The target was a YkuS family protein from Bacillota, or possibly one domain of it. Its binding site was formed largely of helices and loops, mixing methionines and a phenylalanine with polar and charged side chains.

Target sequence: MERRIAVEEGLSPIREYLQQKGYKVVDMKSVAQADAAVISGGDKNFMNMQDAMTDAPVISAQGLTPEDVLKQLESKWLH

Starting antibody Fv: VH: QVQLVQSGAEVKKPGSSVKVSCKASGGNFEGSLFSWVRQAPGQGLEYLGWIFVKYDATKYNEKFKGRVTITADKSTSTAYMELSSLRSEDTAVYYCARTIYDYSEGGKPHDYWGQGTMVTVSS VL: DVVMTQSPLSLPVTLGQPASISCRSSQSLLNSRGNTHLYWFQQRPGQSPRRLIYKVSNRASGVPDRFSGSGSGTDFTLKISRVEAEDVGVYYCMQSVQMPYTFGQGTKLEIK

Computed backbone of the complex, before any changes:
């Protein structure tokens, strides 16, 4: 598994799950070089600017289990 | 009211470095994307890179890889661009630009530009 | 690199008349989210640039409605419906679909 996923601080269950599934989890400072980003959903400035910072999928984790997050990532990566 | 004030003009020798500051007032500094753009005398615009302050996330024009560093200092609300190993071709006006999004306007971007900093590289 | 080609490079216009500037990119500016990353900037004499248009056709804050953008794919146009004296300057298109972000050569608008 070669995909790098930027995960916002404070999302430990999601970070751990993705690492267990073999993904390389990186800090949000690397978002421009990541294959996806996972954020808490509270950062509206980032959401408005996501096109400027990344072409990769951005998932809001609000209300989602770690399994739900990966399911959404895999769905978006198939496009 | 949002303002960007850049540091003053600099004259540098080839091989040295320059660090240009961009002091921001007003608005949400952490929620801002700062861009650096330069303009050689009588020429067009060249993009150097950006920083999103909250995450310290950066992206650079690969032409400048290893020579350009963009940083931000939250405590002074100041963005910086440092260019090393200066050459005469680096003589230009360097601009910082700040993008802020306003939710009350449906996420419409607001751009603010500094006044520019002339950097002259000569022996 | 994505090459951005503007025409004309010099545009003399009579006050009150329309103006039109063309920008062509060497490849599509459409990203994976369906947004086209084409922007227009204005630089008045002796001043810093400012954004006029983002994502092809959306006016930036504080930009008069006499400015409009259009186009798709690789062909884009900036129009000024009625040129005013304050519109003198150089106009640049820019793409930000991939780094390095690149600008057109600029179009110098003058009042004749």
């Amino acid at each position: 598994m070669e995909r790098r996923i930027a995960v916002e601080e404070g999302l430990s269950p999601i970070r751990e799950y993705l690492q267990q599934k073999g993904y390389k989890v990186v800090d949000m400072k690397s978002v421009a070089q990541a294959d996806a980003a996972v954020i808490s959903g509270g950062d509206k400035n980032f959401m408005n600017m996501q096109d400027a910072m990344t072409d990769a999928p951005v998932i809001s984790a609000q209300g989602l289990t770690p399994e739900d997050v990966l399911k959404q990532l895999e769905s978006k990566w198939l496009h | 009211q949002v303002q960007l004030v850049q540091s003053g003009a600099e004259v540098k020798k080839p091989g040295s470095s320059v660090k240009v500051s961009c002091k921001a007032s007003g608005g949400n500094f952490e929620g801002s994307l700062f861009s650096w753009v330069r303009q050689a005398p009588g020429q067009g615009l060249e993009y150097l890179g950006w920083i999103f302050v909250k995450y310290d996330a950066t992206k650079y024009n690969e032409k400048f890889k290893g020579r350009v560093t963009i940083t931000a200092d939250k405590s002074t609300s100041t963005a910086y661009m440092e260019l090393s190993s200066l050459r005469s071709e680096d003589t230009a006006v360097y601009y910082c630009a700040r993008t802020i999004y306003d939710y009350s306007e449906g996420g419409k971007p607001h751009d603010y530009w500094g006044q520019g900093t002339m950097v002259t590289v000569s022996s | 690199d994505v090459v951005m080609t503007q025409s004309p490079l010099s545009l003399p216009v009579t006050l009150g008349q329309p103006a039109s500037i063309s920008c062509r990119s060497s490849q599509s500016l459409l990203n994976s989210r369906g947004n086209t990353h084409l922007y227009w900037f204005q630089q008045r004499p002796g001043q810093s640039p400012r954004r006029l248009i983002y994502k092809v056709s959306n006016r930036a804050s504080g930009v008069p409605d006499r400015f409009s953008g259009s186009g798709s794919g690789t062909d884009f146009t900036l129009k000024i419906s009625r040129v005013e004296a304050e519109d003198v300057g150089v106009y640049y298109c820019m793409q930000s679909v991939q780094m390095p972000y690149t600008f057109g050569q600029g179009t110098k608008l003058e009042i004749k």

Every structure and outcome here was predicted by computer, and none was measured in an experiment. Antibody residues carry H: or L: for the heavy or light chain, target residues have no prefix, and numbering is sequential along each chain. Each mutant was built on the running best and compared with it.

## Mutant 1: H:W50I and H:K59F

Both swaps fell in CDR-H2, where H:Trp50 rested against Ala32 and Met53, and H:Lys59 against Ala32. Predicted binding was reduced. The phenylalanine still met Ala32, but the isoleucine reached only Met53, and H:Lys54 lost its salt bridge to Asp43. Removing the broad indole ring may have shifted the loop.

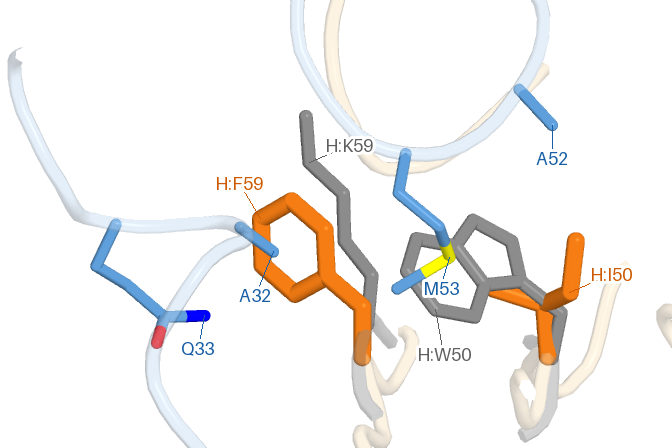
H:W50I and H:K59F near Ala32 and Met53, with old side chains gray, new ones orange and target residues blue. Dashes in these pictures mark polar contacts in a single prediction; the text counts only contacts that most of the models share.

## Mutant 2: H:Y55A and L:R33H

H:Tyr55 touched Glu8, Met28 and Phe46 and hydrogen-bonded to Asp43. In CDR-L1, L:Arg33 paired with Asp51 and bonded to Gln50 and the backbone of Thr54 and Ala56. The predicted loss was large. No reliable complex emerged, perhaps because two well-connected side chains went at once.

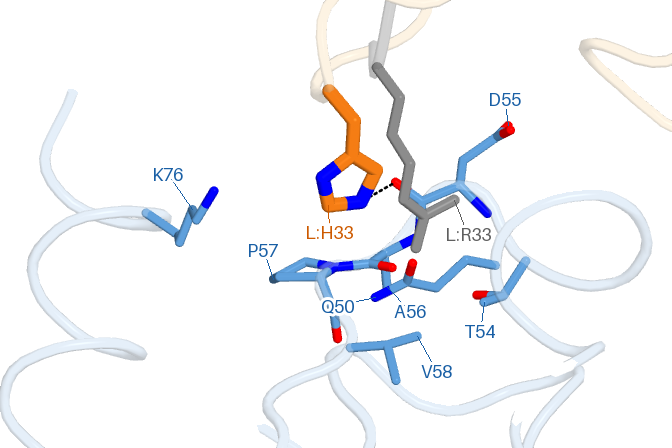
L:R33H beside Gln50, Thr54 and Ala56.

## Mutant 3: H:W50L and H:Y55V

Smaller side chains replaced H:Trp50, on Ala32 and Met53, and H:Tyr55, among Glu8, Met28, Asp43 and Phe46. This mutant was expected to be a weaker binder. Leucine lost Ala32, while valine picked up Lys29 but gave up Glu8 and Asp43, probably for lack of tyrosine's reach and hydroxyl.

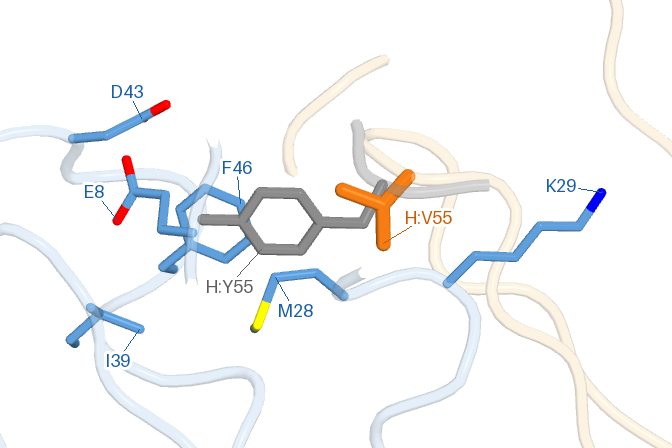
H:Y55V among Glu8, Met28, Asp43 and Phe46.

## Mutant 4: L:N35R

L:Asn35 in CDR-L1 donated a hydrogen bond to Asp51. With arginine there, predicted binding was essentially unchanged. A salt bridge formed, but may have added little because L:Arg33 and L:Lys55 already countered that charge.

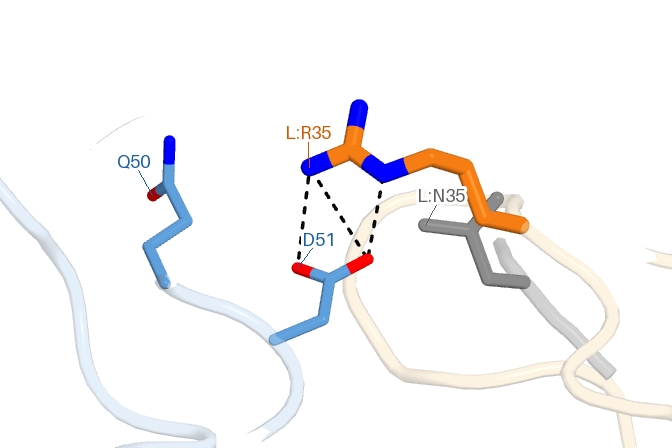
L:N35R next to Gln50 and Asp51.

## Mutant 5: H:K54P and H:A57Y

In CDR-H2, H:Lys54 formed a salt bridge with Asp43 and H:Ala57 sat against Lys29. Predicted binding fell sharply, and the antibody could not be placed with confidence. Proline removed a charge and may have distorted the loop, or tyrosine may have been too bulky.

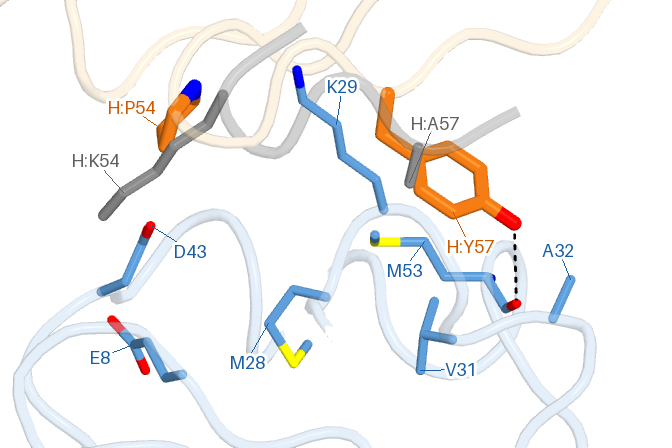
H:K54P and H:A57Y near Lys29 and Asp43.

## Mutant 6: H:N28S and H:Y101F

H:Asn28 in CDR-H1 only grazed Asn45, while H:Tyr101 in CDR-H3 lay against Asn48 and Met49. The swaps left predicted binding about level. Serine made no lasting contact and phenylalanine kept both partners, suggesting that this tyrosine's hydroxyl was dispensable.

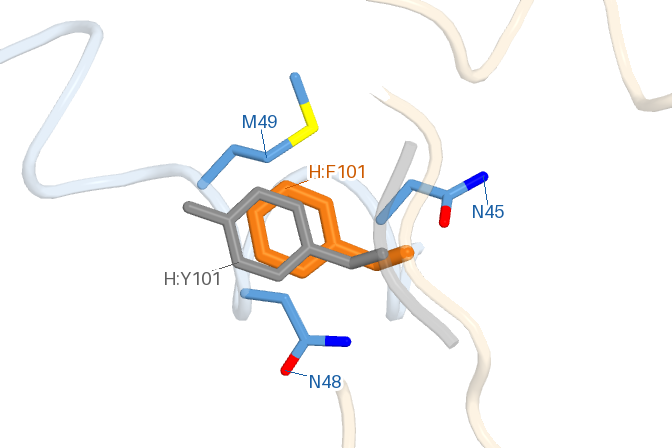
H:Y101F beside Asn48 and Met49.

## Mutant 7: H:A57E and L:N31H

H:Ala57 touched Lys29, and L:Asn31 in CDR-L1 lightly brushed Asp51 and Asp55. A much weaker binder was predicted, with no dependable structure to explain it. Although glutamate could in principle pair with Lys29, either larger side chain might have crowded the interface.

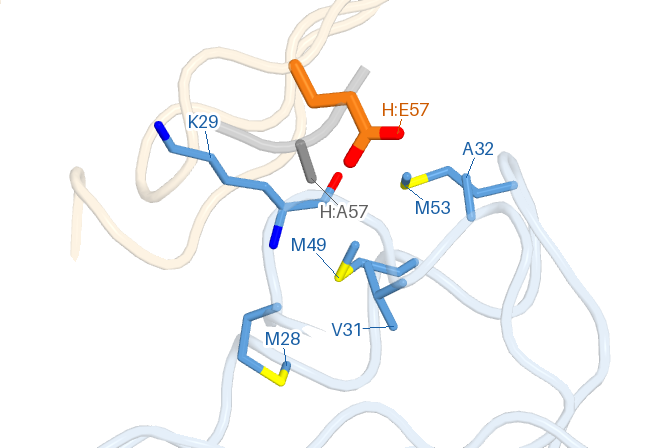
H:A57E near Met28, Lys29 and Ala32.

## Mutant 8: H:Y101S and L:K55N

These swaps removed the H:Tyr101 ring from Asn48 and Met49, and the CDR-L2 salt bridge between L:Lys55 and Asp51. Predicted binding improved, and both were carried forward. H:Ser101 hydrogen-bonded to Asn48 and H:Thr99 now met Met49, while L:Asn55 had no stable partner. A small polar residue plausibly let CDR-H3 settle better, though neither swap was tried alone.

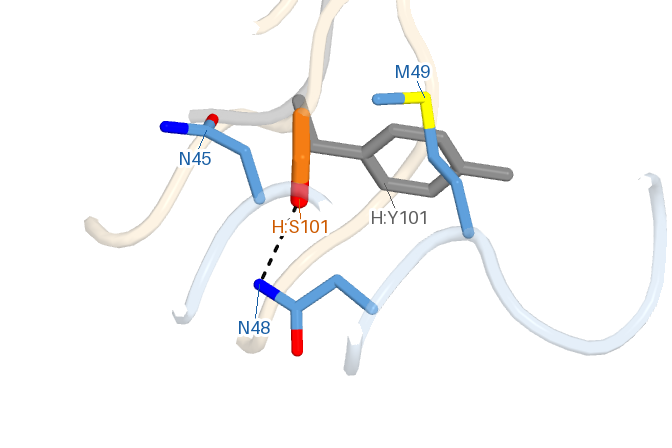
H:Y101S with Asn45, Asn48 and Met49.

## Mutant 9: H:K54N and H:A57V

H:Lys54, the partner of Asp43, became neutral, and H:Ala57, against Lys29, became branched. The result was a large predicted loss, without a trustworthy binding geometry. Since neither proline nor a large ring was involved, the missing charge or even modest extra bulk may have been enough.

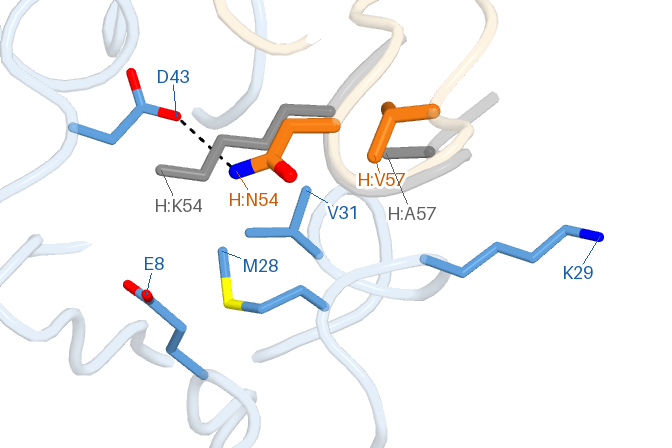
H:K54N and H:A57V near Lys29 and Asp43.

## Mutant 10: H:T99A and H:I100L

In CDR-H3, H:Thr99 leaned on Met49, which H:Ile100 scarcely reached. Predicted binding held roughly steady. Alanine only skimmed Met49 and leucine made no consistent contact, so the original contacts probably contributed little.

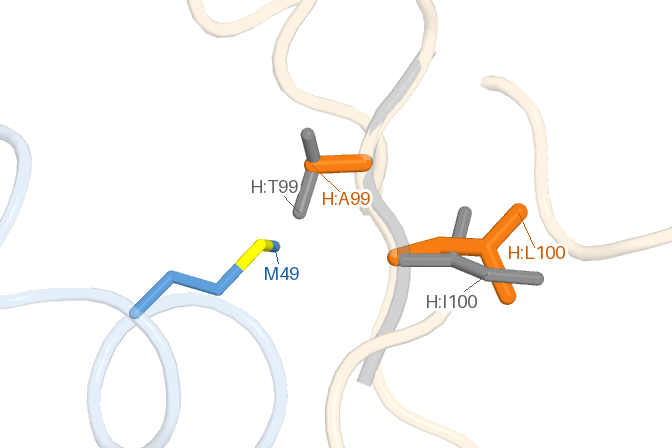
H:T99A and H:I100L beside Met49.

## Mutant 11: H:Y103E

H:Tyr103 in CDR-H3 lay against Lys44 and Asn45, hydrogen-bonding to the latter. This single swap brought a predicted gain and joined the running best. Glutamate made only glancing contact with Lys44 and Asn48, while H:Ser101 gained a hydrogen bond to Asn45. Attraction to Lys44 or extra room for the serine may have helped.

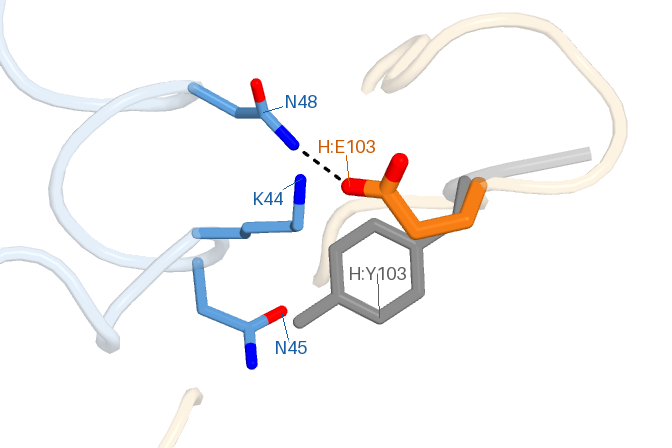
H:Y103E near Lys44, Asn45 and Asn48.

## Mutant 12: H:G107H and L:R33K

H:Gly107 in CDR-H3 hardly touched Asn48, whereas L:Arg33 engaged Gln50, Asp51 and the loop from Thr54 to Ala56. Predicted binding was about the same. Histidine bonded to Asn48 and lysine kept the Asp51 salt bridge, but hydrogen bonds to Thr54 and from H:Ser101 to Asn45 were among the contacts lost. Gains and losses may have cancelled.

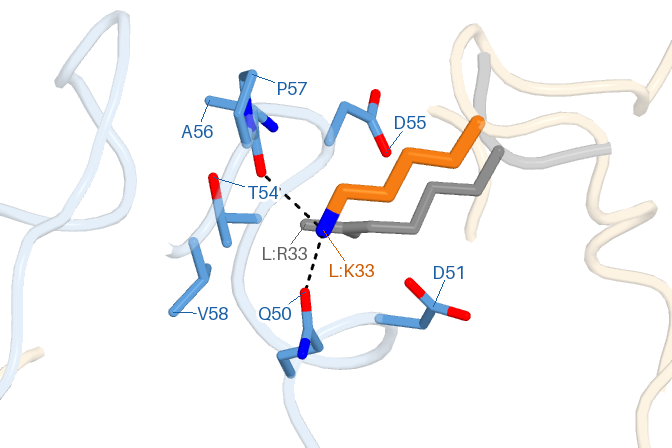
L:R33K among Gln50, Asp51, Asp55 and Ala56.

## Mutant 13: H:L33E and L:H37R

H:Leu33 in CDR-H1 touched Met53, and L:His37 in CDR-L1 hydrogen-bonded to Asp51. Together the swaps reduced predicted binding. Arginine formed a salt bridge with Asp51, but glutamate only brushed Met49, Ala52 and Met53. Putting a charge against that nonpolar patch was a likely cost.

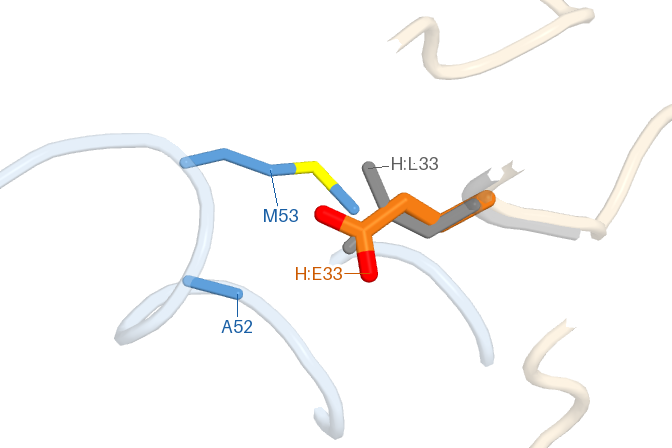
H:L33E beside Ala52 and Met53.

## Mutant 14: H:S101D and L:N31D

Aspartate replaced both H:Ser101, which bonded to Asn45 and Asn48, and L:Asn31, which by now bonded to Asp51 and Asp55. The mutant was expected to bind far more weakly. H:Asp101 kept only Asn48, and L:Asp31 placed a negative charge close to Asp51, making repulsion a plausible cause.

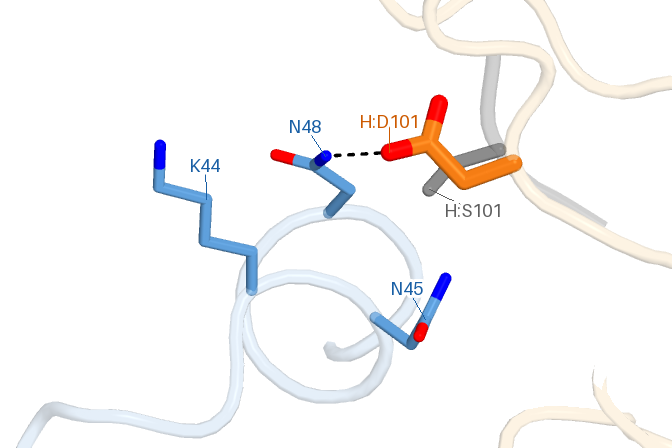
H:S101D near Lys44, Asn45 and Asn48.

## Mutant 15: L:H37L and L:N55K

L:His37 touched and hydrogen-bonded to Asp51, while L:Asn55, here returned to lysine, had no regular target contact. A stronger binder was predicted, and it became the running best. Leucine rested against Asp51, lysine restored its salt bridge there, and L:Ser32 rearranged its hydrogen bonding with Asp55. The recovered charge pair may have helped, though its share could not be separated from leucine's.

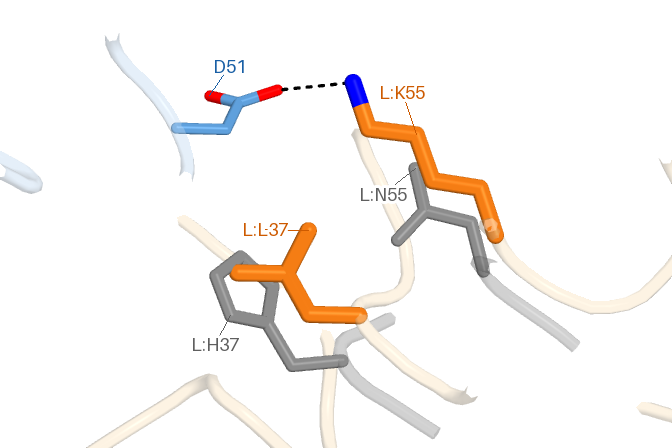
L:H37L and L:N55K around Asp51.

## Mutant 16: H:F52R and H:I100F

H:Phe52 in CDR-H2 nestled against Asn45, Phe46 and Met53, and H:Ile100 just reached Met49. Predicted binding was greatly reduced. Arginine kept Met53 and paired with Asp43 but lost Asn45 and Phe46, while H:Phe100 made only faint contacts. The new salt bridge apparently could not replace the aromatic packing.

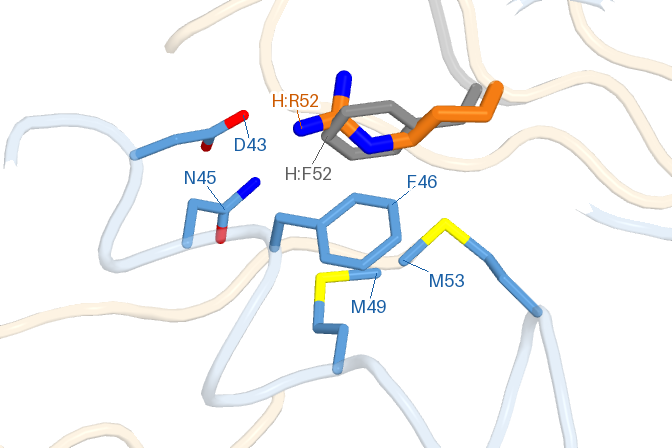
H:F52R among Asp43, Phe46 and Met53.

## Mutant 17: H:S101N and L:N31D

H:Ser101 hydrogen-bonded to Asn45 and Asn48, and L:Asn31 to Asp51. A large predicted loss followed. H:Asn101 stayed in touch with both asparagines, but L:Asp31 sat near the like charges of Asp51 and Asp55. As in mutant 14, repulsion seemed the likelier explanation.

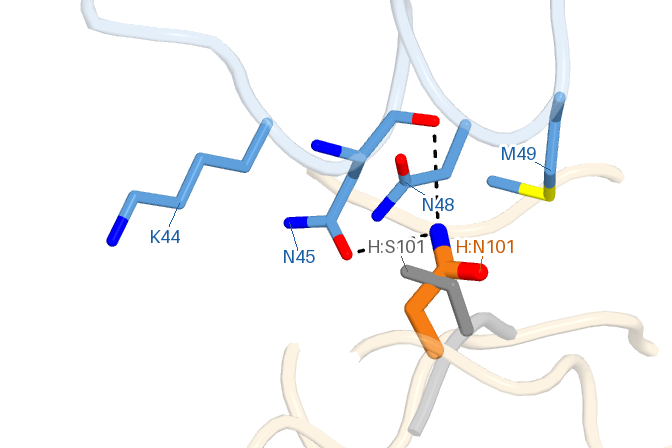
H:S101N beside Asn45 and Asn48.

## The overall best

Mutant 15 ranked highest, with predicted binding far better than the start and a confidently modelled interface. It carried H:Y101S, H:Y103E and L:H37L, with L:Lys55 back in place.

Its sequence: VH: QVQLVQSGAEVKKPGSSVKVSCKASGGNFEGSLFSWVRQAPGQGLEYLGWIFVKYDATKYNEKFKGRVTITADKSTSTAYMELSSLRSEDTAVYYCARTISDESEGGKPHDYWGQGTMVTVSS VL: DVVMTQSPLSLPVTLGQPASISCRSSQSLLNSRGNTLLYWFQQRPGQSPRRLIYKVSNRASGVPDRFSGSGSGTDFTLKISRVEAEDVGVYYCMQSVQMPYTFGQGTKLEIK

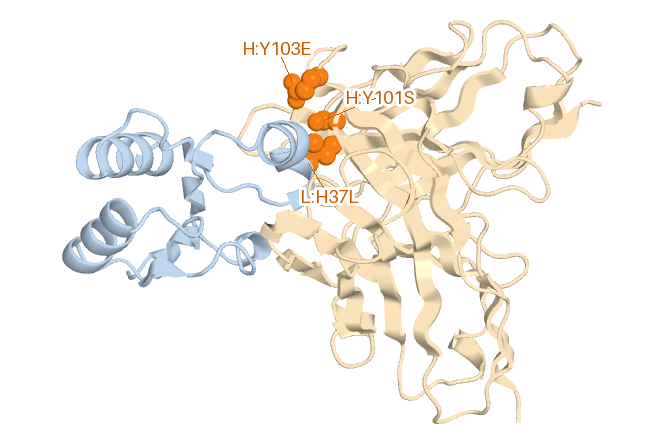
The final complex, with the target pale blue, the antibody pale orange and side chains that differ from the start as orange spheres.

## What this target wants

On the heavy chain, the predictions favored nonpolar and aromatic side chains over Met28, Ala32, Phe46 and Met53, supplied by H:Leu33, H:Trp50, H:Phe52 and H:Tyr55. They also favored a positive H:Lys54 facing Asp43 and a small H:Ala57 by Lys29. In CDR-H3, a small polar H:Ser101 suited Asn45 and Asn48, and an acidic H:Glu103 outperformed tyrosine near Lys44.

On the light chain, they favored surrounding Asp51 and Asp55 with hydrogen-bond donors and positive charge: L:Asn31, L:Ser32, L:Arg33, L:Asn35 and L:Lys55, with L:Leu37 packed alongside. Adding arginines there brought no predicted gain.

The changes to avoid appeared to be shrinking or charging the heavy chain's hydrophobic contacts, enlarging H:Ala57, neutralizing H:Lys54 and putting an acid in place of L:Asn31. All of these warnings came from paired swaps, so the blame on any single position remained an inference.